# Side-chain changes in a minibinder against SpoU

The site on the Flavobacteriaceae tRNA/rRNA methyltransferase SpoU posed a problem of mixed chemistry. Its helices and loops placed aliphatic and aromatic side chains beside charged and amide groups, so a binder had to cover nonpolar surface while leaving polar neighbors with either water or a partner.

Target sequence: MIQHQLEHNNTGFTQKQHPIILICDQLTGAANIGSIFRLADGFGIQKIYFLGPEVEINRRIEKTSRSTHKFIDYEFVDHMDQIDFEQDHKKRNCIALEITDTSKPIQNLTLQTDLPTYLIIGNENYGISQRLLNLVDQSYHIYMYGKNSSMNIAQATGIALYEITNLYVTV

Starting minibinder, 77 residues: QDFENADMTNPADAIAFIRSQQDPGFNLILDLFLDQNGNGIDGDGDDSAEAIAELLDFLEFLKFAKQYRHERERRRQ

In silico complex, binder last:
Amino acid sequence: MIQHQLEHNNTGFTQKQHPIILICDQLTGAANIGSIFRLADGFGIQKIYFLGPEVEINRRIEKTSRSTHKFIDYEFVDHMDQIDFEQDHKKRNCIALEITDTSKPIQNLTLQTDLPTYLIIGNENYGISQRLLNLVDQSYHIYMYGKNSSMNIAQATGIALYEITNLYVTV
Amino acid sequence: QDFENADMTNPADAIAFIRSQQDPGFNLILDLFLDQNGNGIDGDGDDSAEAIAELLDFLEFLKFAKQYRHERERRRQ
């Protein structure tokens, strides 16, 4: 990250990105979309796919994202076939942030860190479609000590990205 | 500063404690939380009880996540 007055071109360094692709299933709220852009920029996400109805990047989303959408590779797509998705499970990790009958706490996250990771998140009200969940190697949830409090999808995504990026950084 | 001994019942003190950790990821997540719940979580008594409870739950998760990451790293060594 920039923390300095060093000129980018003179250092030989660029901002590091992690091989993480975020797939957002039916995410349409301006605040959440803007927050997803901020997260992608801050955690060094390679690309975002917004699967579902296209949402115009308007002034509200620009404000919420703090204009980070200008620095992030992203695409709105109507169907999974439009996503550059690696089908061979031996060549990528694919995880979801969703409570399922087989989900694990995010604290137990494991990844093959020599492979890229697809992180799938869902609609705040409806979650992730079963069609997308069928592609997932393992789902994870945010465990809250005995409380069933609803967590905003952007906040939950931030926690997940914190855990994922830490695994890549520590290798 | 020691996570276990920090007083987390006051939101302003909890926010200051998280900032003191100088963790860019914590700061990004905390900034998102504060922006979505308004600019008014400052511990002066007019914050909503729901926003305060969410902040404290979020802080508790960050403490747990940091401790759990340390445990994972130790197991790999």

All structures and binding effects described here were computed, and however plausible, none was measured. Each mutant was compared with the parent sequence, meaning the best design up to that point.

## 1. p.Leu32Ile

Applied to the parent sequence, p.Leu32Ile was predicted to favor binding. On binder helix 2, Leu32 had rested against target Ser35, Arg38 and Leu39, and isoleucine kept the latter two contacts. Elsewhere, binder Asp57 gained a hydrogen bond to the backbone of target Gly146. The differently branched side chain may have fitted better, although its own contacts did not explain the gain. The change was carried forward.

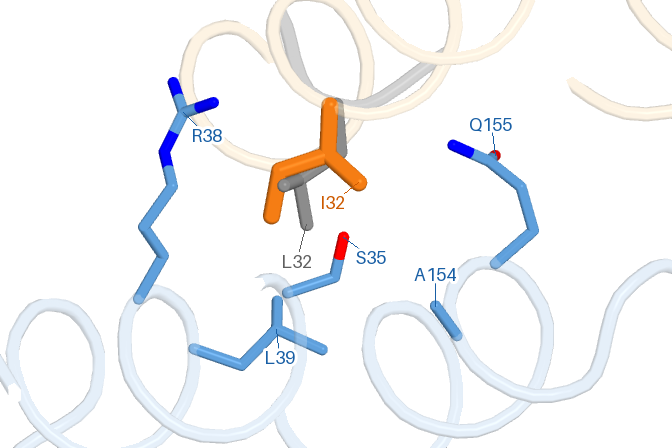
The p.Leu32Ile change beside target Ser35, Arg38 and Leu39, with the old side chain gray, the new one orange and target residues blue. In every panel, a dashed line is a polar contact in that particular model; the text follows the consensus of the predictions, so the two can differ.

## 2. p.Asp23Lys + p.Asp35Ser

Were the binder to take on p.Asp23Lys + p.Asp35Ser, the expected result would be a large loss of binding. Both aspartates lay in binder loops: Asp23 had touched and hydrogen-bonded to target Tyr162, while Asp35 had formed salt bridges with target Arg38 and Arg66. The mutant could not be placed reliably on the target. Lost polar pairing was a possible cause, but neither change was isolated. The parent sequence stayed.

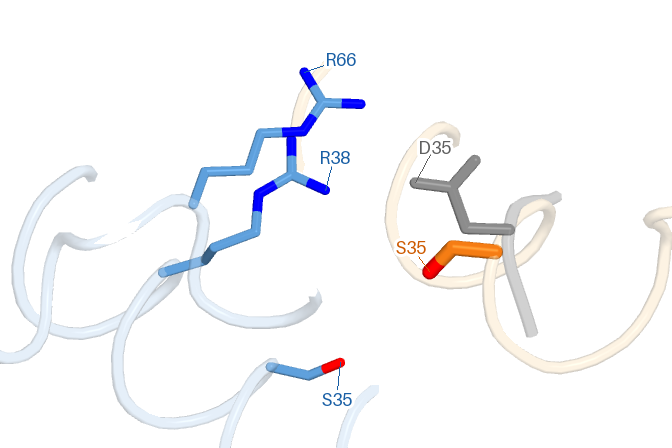
The p.Asp35Ser change near target Ser35, Arg38 and Arg66.

## 3. p.Ile29Lys + p.Phe33Gln

Relative to the parent sequence, p.Ile29Lys + p.Phe33Gln greatly weakened the modelled association. From binder helix 2, Ile29 had lain against target Phe43 and Gly158, with a backbone hydrogen bond to Gln155, which binder Phe33 also touched. No dependable arrangement emerged for the mutant. Burying charged and polar groups in place of hydrocarbon was probably costly, and the pair was dropped.

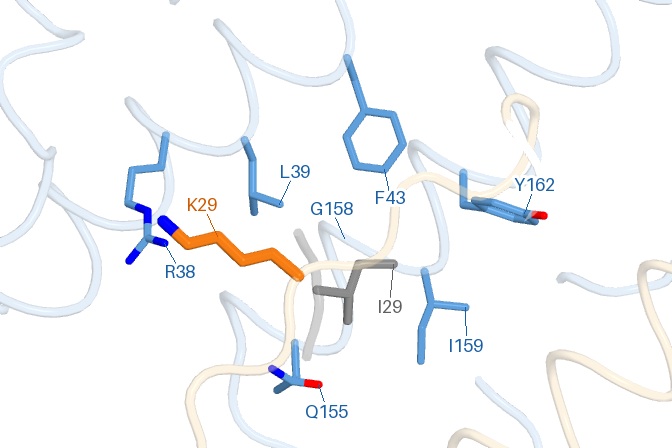
The p.Ile29Lys change, laid onto the earlier design's pose, near target Phe43, Gln155 and Gly158.

## 4. p.Phe61Val

As a variant of the parent sequence, p.Phe61Val was predicted to be about equally effective at binding. On binder helix 3, Phe61 had reached target Ile106, Gln107, Ile159 and Glu163, whereas valine met Ile142 and Ile159. Target Gln155 lost its hydrogen bond to the binder's Ile29 backbone but gained one from Gln36, plus contact with Phe58. These adjustments may have offset removal of the ring. The change was not adopted here.

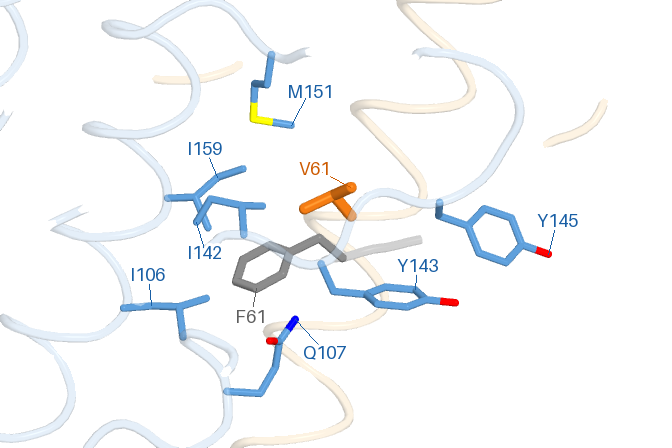
The p.Phe61Val change among target Ile106, Gln107, Ile142 and Ile159.

## 5. p.Phe26Leu + p.Tyr68Arg

Computationally, the binder carrying p.Phe26Leu + p.Tyr68Arg bound far more favorably than the parent sequence. Leu26, on binder helix 2, preserved contact with target Tyr162. Arg68, on helix 3, still touched target Gln107 but exchanged tyrosine's hydrogen bond to that residue's backbone for a salt bridge with target Glu163.

Binder Ile29 and Ala65 also settled against Tyr162, and binder Leu28 reached target Arg38. Hydrogen bonds from binder Arg69 to Tyr162 and from the Ile29 backbone to target Gln155 disappeared. Repacking around the target tyrosine may have helped, but credit could not be divided between the changes. Both were carried forward.

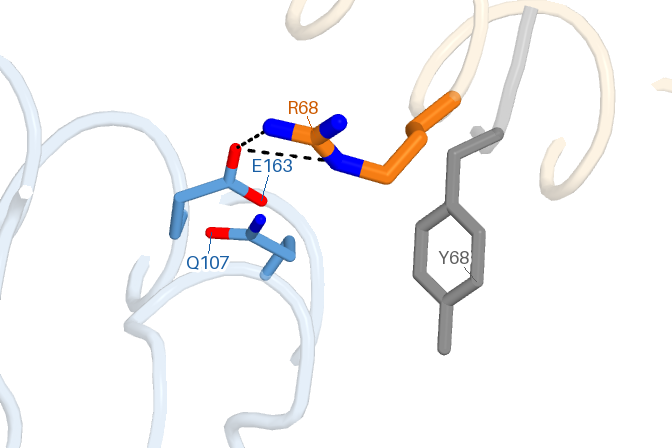
The p.Tyr68Arg change near target Gln107 and Glu163, with the old binder laid onto the new pose.

## 6. p.Asp23Leu + p.Lys66Arg

Following p.Asp23Leu + p.Lys66Arg, predicted binding was sharply reduced. Binder Asp23 had hydrogen-bonded to target Tyr162, which Lys66 on binder helix 3 had only grazed. Neither replacement held a lasting contact. New interactions of binder Ile29 with target Ile159 and binder Asp31 with target Arg38 did not compensate. Together with mutant 2, this suggested that Asp23 mattered, though it was not changed alone in either. The pair was discarded.

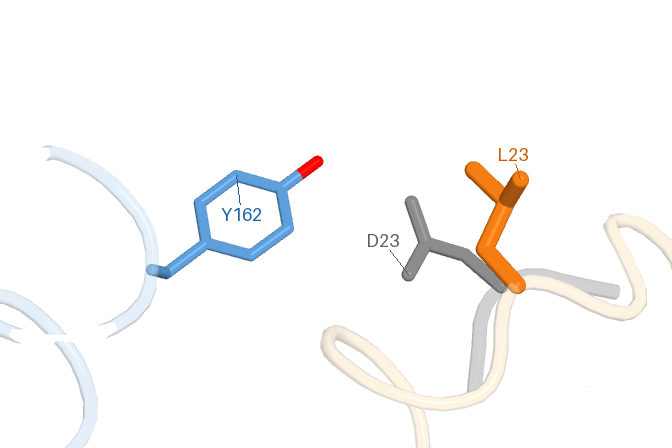
The p.Asp23Leu change beside target Tyr162.

## 7. p.Phe64His

Applied to the parent sequence, p.Phe64His was roughly binding-neutral in the model. Neither ring made persistent target contact from this position on binder helix 3, which probably explained the indifference to added polarity. Phe64 was retained.

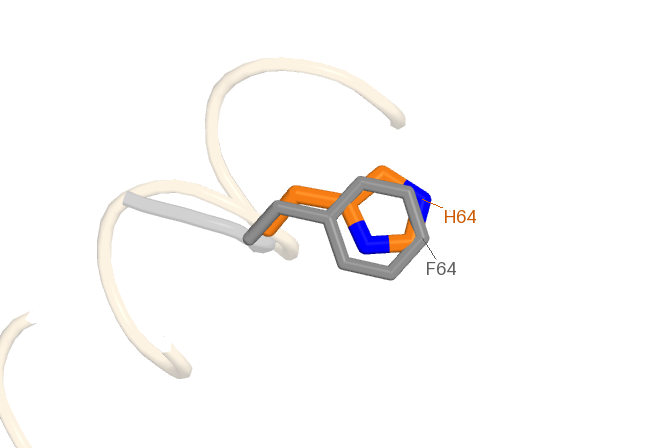
The p.Phe64His change, with no target residue close enough to be drawn.

## 8. p.Gly40Phe + p.Phe61Val

Were the binder to take on p.Gly40Phe + p.Phe61Val, the predicted result would be improved binding. In a binder loop, Gly40 had offered no stable contact, whereas phenylalanine lay against target Gln155. Binder Val61 kept target Ile142 and Ile159 and traded Ile106 for Tyr145. Binder Phe33 spread onto target Ser35, Leu39 and Ala154, while binder Leu28 left target Arg38 and Leu39, and binder Ile29 left target Tyr162.

Valine alone had been neutral, hinting that the added ring helped by covering more surface, but that comparison involved a different parent sequence. Both changes were carried forward.

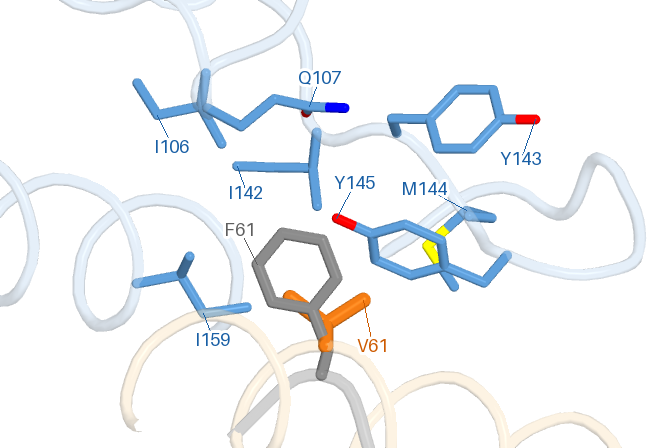
The p.Phe61Val change near target Ile106, Ile142, Tyr145 and Ile159.

## 9. p.Ile32Lys + p.Arg72Ser

Relative to the parent sequence, p.Ile32Lys + p.Arg72Ser severely weakened the computed association. Binder Ile32 had covered target Ser35, Arg38 and Leu39, and Arg72 on binder helix 3 had leaned on target Leu167. The mutant's position was too uncertain to assign contacts. Lysine plausibly suited neither the positive arginine nor the nonpolar leucine, although shortening residue 72 could have contributed. Neither change was kept.

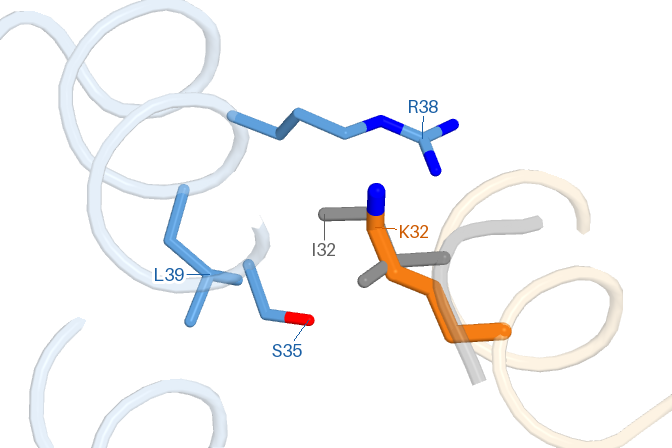
The p.Ile32Lys change, laid onto the earlier design's pose, beside target Ser35, Arg38 and Leu39.

## 10. p.Ile32Tyr

As a variant of the parent sequence, p.Ile32Tyr was predicted to be a much weaker binder. Isoleucine had fitted against target Ser35, Arg38 and Leu39, but tyrosine yielded no trustworthy complex. This single change suggested that a spot accommodating leucine or isoleucine could not accept a long ring with a polar tip. Binder Ile32 stayed.

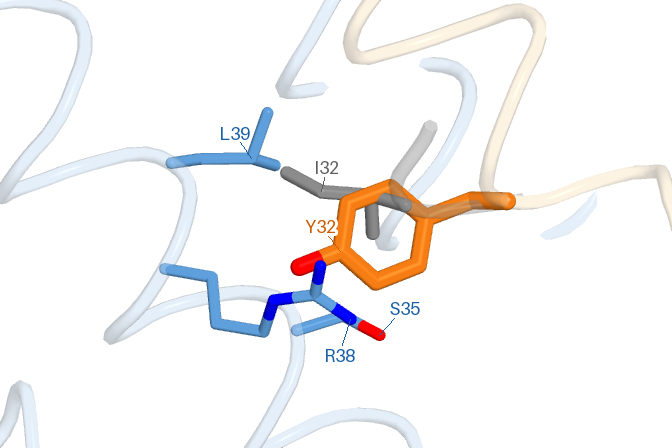
The p.Ile32Tyr change, laid onto the earlier design's pose, beside target Ser35, Arg38 and Leu39.

## 11. p.Phe33Tyr

Computationally, the binder carrying p.Phe33Tyr bound less favorably than the parent sequence. Binder Phe33 had contacted target Ser35, Leu39, Ala154 and Gln155. Tyrosine kept the last two and hydrogen-bonded to their backbone. Binder Glu60 and Phe64 also lost target Tyr145, and binder Arg76 lost target Thr170. Accommodating the hydroxyl apparently cost more in packing than its hydrogen bonds returned, and the change was rejected.

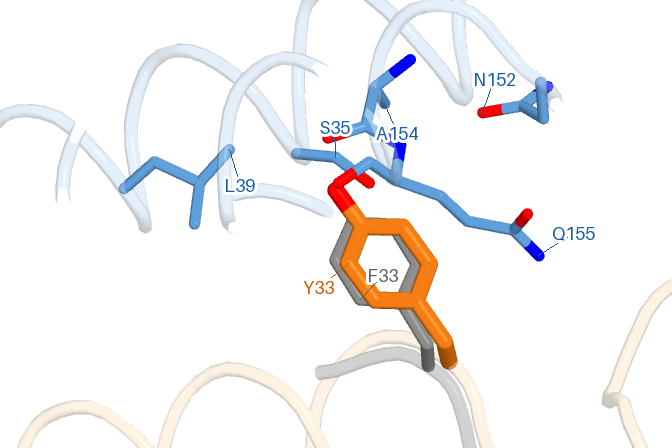
The p.Phe33Tyr change among target Ser35, Leu39, Ala154 and Gln155.

## 12. p.Phe64Glu + p.Ala65Leu

Following p.Phe64Glu + p.Ala65Leu, modelled binding was essentially unaltered. On binder helix 3, Glu64 gave up phenylalanine's contact with target Tyr145 and merely brushed Gln107 and Tyr143. Binder Leu65 extended alanine's contact with target Tyr162 to Gln107, Ile159 and Glu163. Binder Arg69 regained its hydrogen bond to Tyr162, while binder Arg68 lost its salt bridge. Gains and losses may have cancelled, and the parent sequence remained.

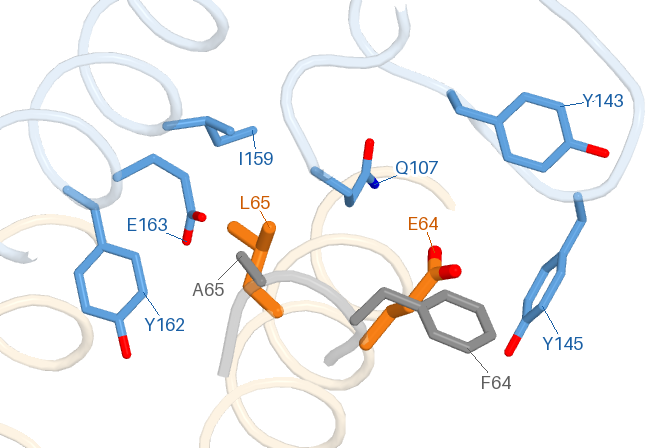
The p.Phe64Glu + p.Ala65Leu changes near target Gln107, Tyr145, Tyr162 and Glu163.

## 13. p.Phe64Glu + p.Arg68Glu

Applied to the parent sequence, p.Phe64Glu + p.Arg68Glu was predicted to be about neutral for binding. Binder Glu64 preserved contact with target Tyr145 and added a hydrogen bond to it. Binder Glu68 lost the salt bridge to target Glu163 and scarcely reached Gln107. Either that bridge contributed little or the new hydrogen bond compensated. The pair was not kept.

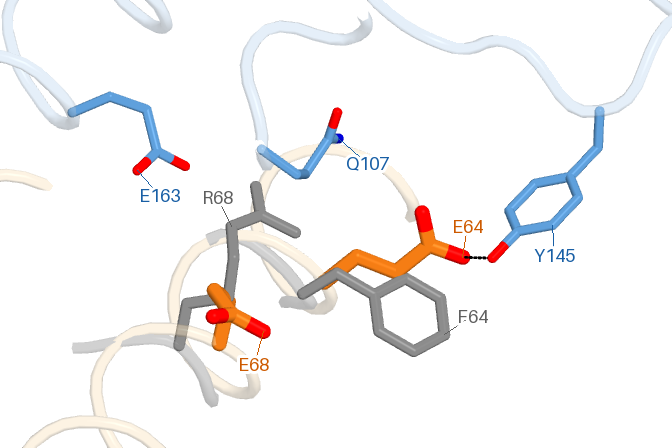
The p.Phe64Glu + p.Arg68Glu changes near target Gln107, Tyr145 and Glu163.

## 14. p.Leu28Ala

Were the binder to take on p.Leu28Ala, a large loss of binding would be expected. On binder helix 2, Leu28 had nestled against target Gly42 and Phe43, and with alanine no reliable binding geometry was found. A methyl group was probably too short to cover the surface left open by glycine beside the aromatic ring. Leucine was retained.

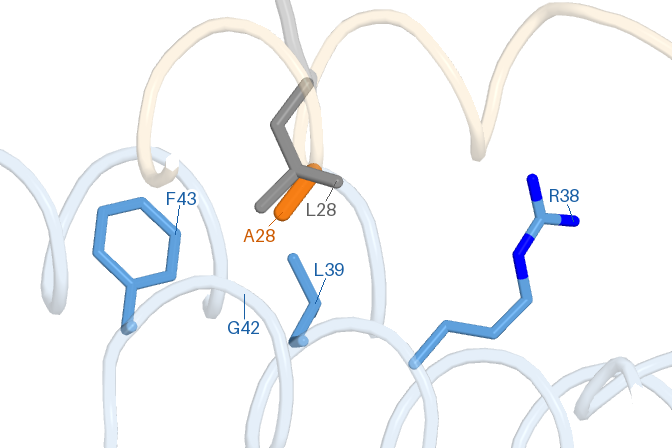
The p.Leu28Ala change beside target Arg38, Leu39, Gly42 and Phe43.

## 15. p.Asp31Thr + p.Ala53Gly

Relative to the parent sequence, p.Asp31Thr + p.Ala53Gly greatly weakened the predicted association. Asp31 on binder helix 2 had only skimmed target Arg38, as had Ala53 on helix 3 with target Lys147. Thr31 made a backbone hydrogen bond to Arg38, and Gly53 held no contact. The binder shifted, its Ile32 leaving target Arg38 and its Phe33 leaving target Ser35 and Leu39, despite new contacts elsewhere. Both replacements have lower helix propensity, which might have disturbed the fit. Neither was kept.

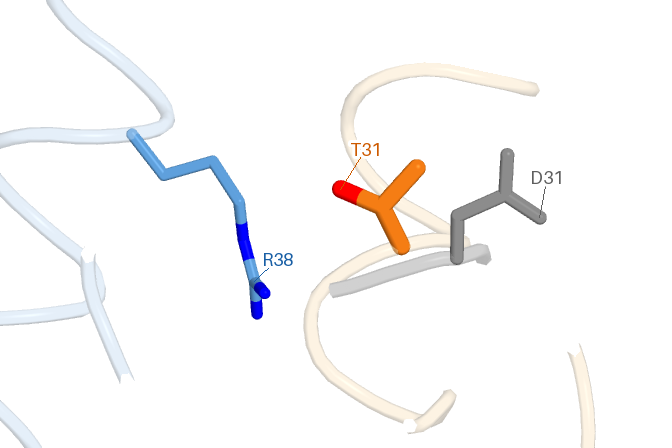
The p.Asp31Thr change beside target Arg38.

## 16. p.Arg68His

As a variant of the parent sequence, p.Arg68His was computed to bind about equally well. Histidine lost arginine's salt bridge with target Glu163 but stayed against Gln107 and hydrogen-bonded to its backbone. Binder Val61 additionally reached target Met144 and Met151. As in mutant 13, the bridge appeared replaceable. The parent sequence stood.

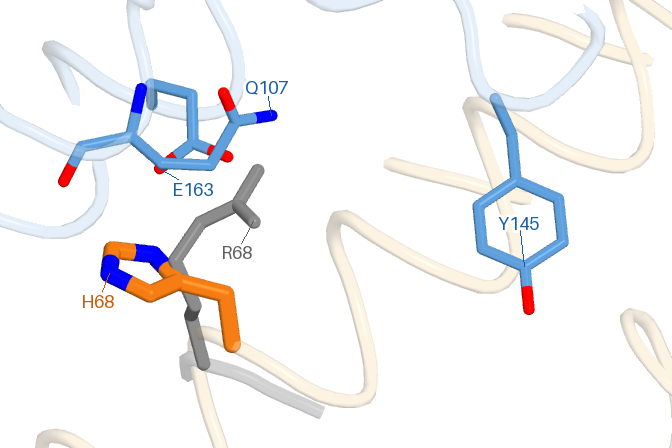
The p.Arg68His change near target Gln107, Tyr145 and Glu163.

## The best design and what the predictions favored

Mutant 8 ranked best, carrying p.Phe26Leu + p.Leu32Ile + p.Gly40Phe + p.Phe61Val + p.Tyr68Arg. It was predicted to bind far better than the starting design, with a confidently modelled interface.

Final sequence: QDFENADMTNPADAIAFIRSQQDPGLNLILDIFLDQNGNFIDGDGDDSAEAIAELLDFLEVLKFAKQRRHERERRRQ

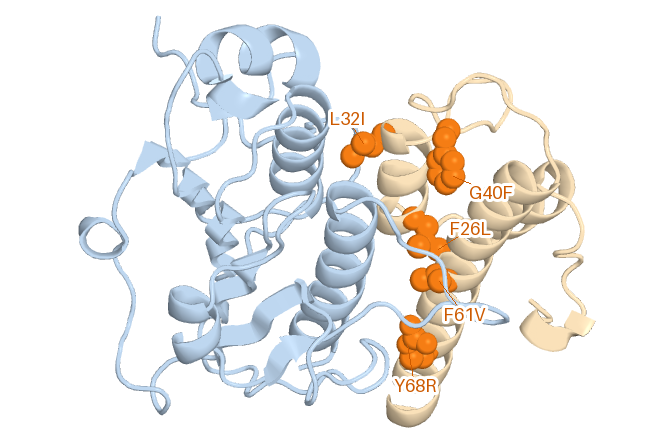
The whole final complex, with the target pale blue, the binder pale orange and side chains differing from the start as orange spheres.

The predictions favored a closely fitted nonpolar face on binder helix 2: leucine at 28 over target Gly42 and Phe43, isoleucine at 29 against Phe43 and Gly158, isoleucine at 32 beside Arg38 and Leu39, and phenylalanine at 33 between Leu39 and Gln155. Around this face, paired changes supported binder Asp23 and Leu26 at target Tyr162, and binder Phe40 at target Gln155.

Binder helix 3 appeared more tolerant, accepting a small or large hydrophobic side chain at 61 and varied chemistry at 64 and 68. The predictions argued against shortening residue 28 or placing tyrosine at 32 or 33. Less directly, they disfavored lysine at 29 or 32, removal of the loop aspartates, and poorer helix formers at 31 and 53. Overall, they favored preserving the packing of helix 2 over adding hydrogen bonds at its expense.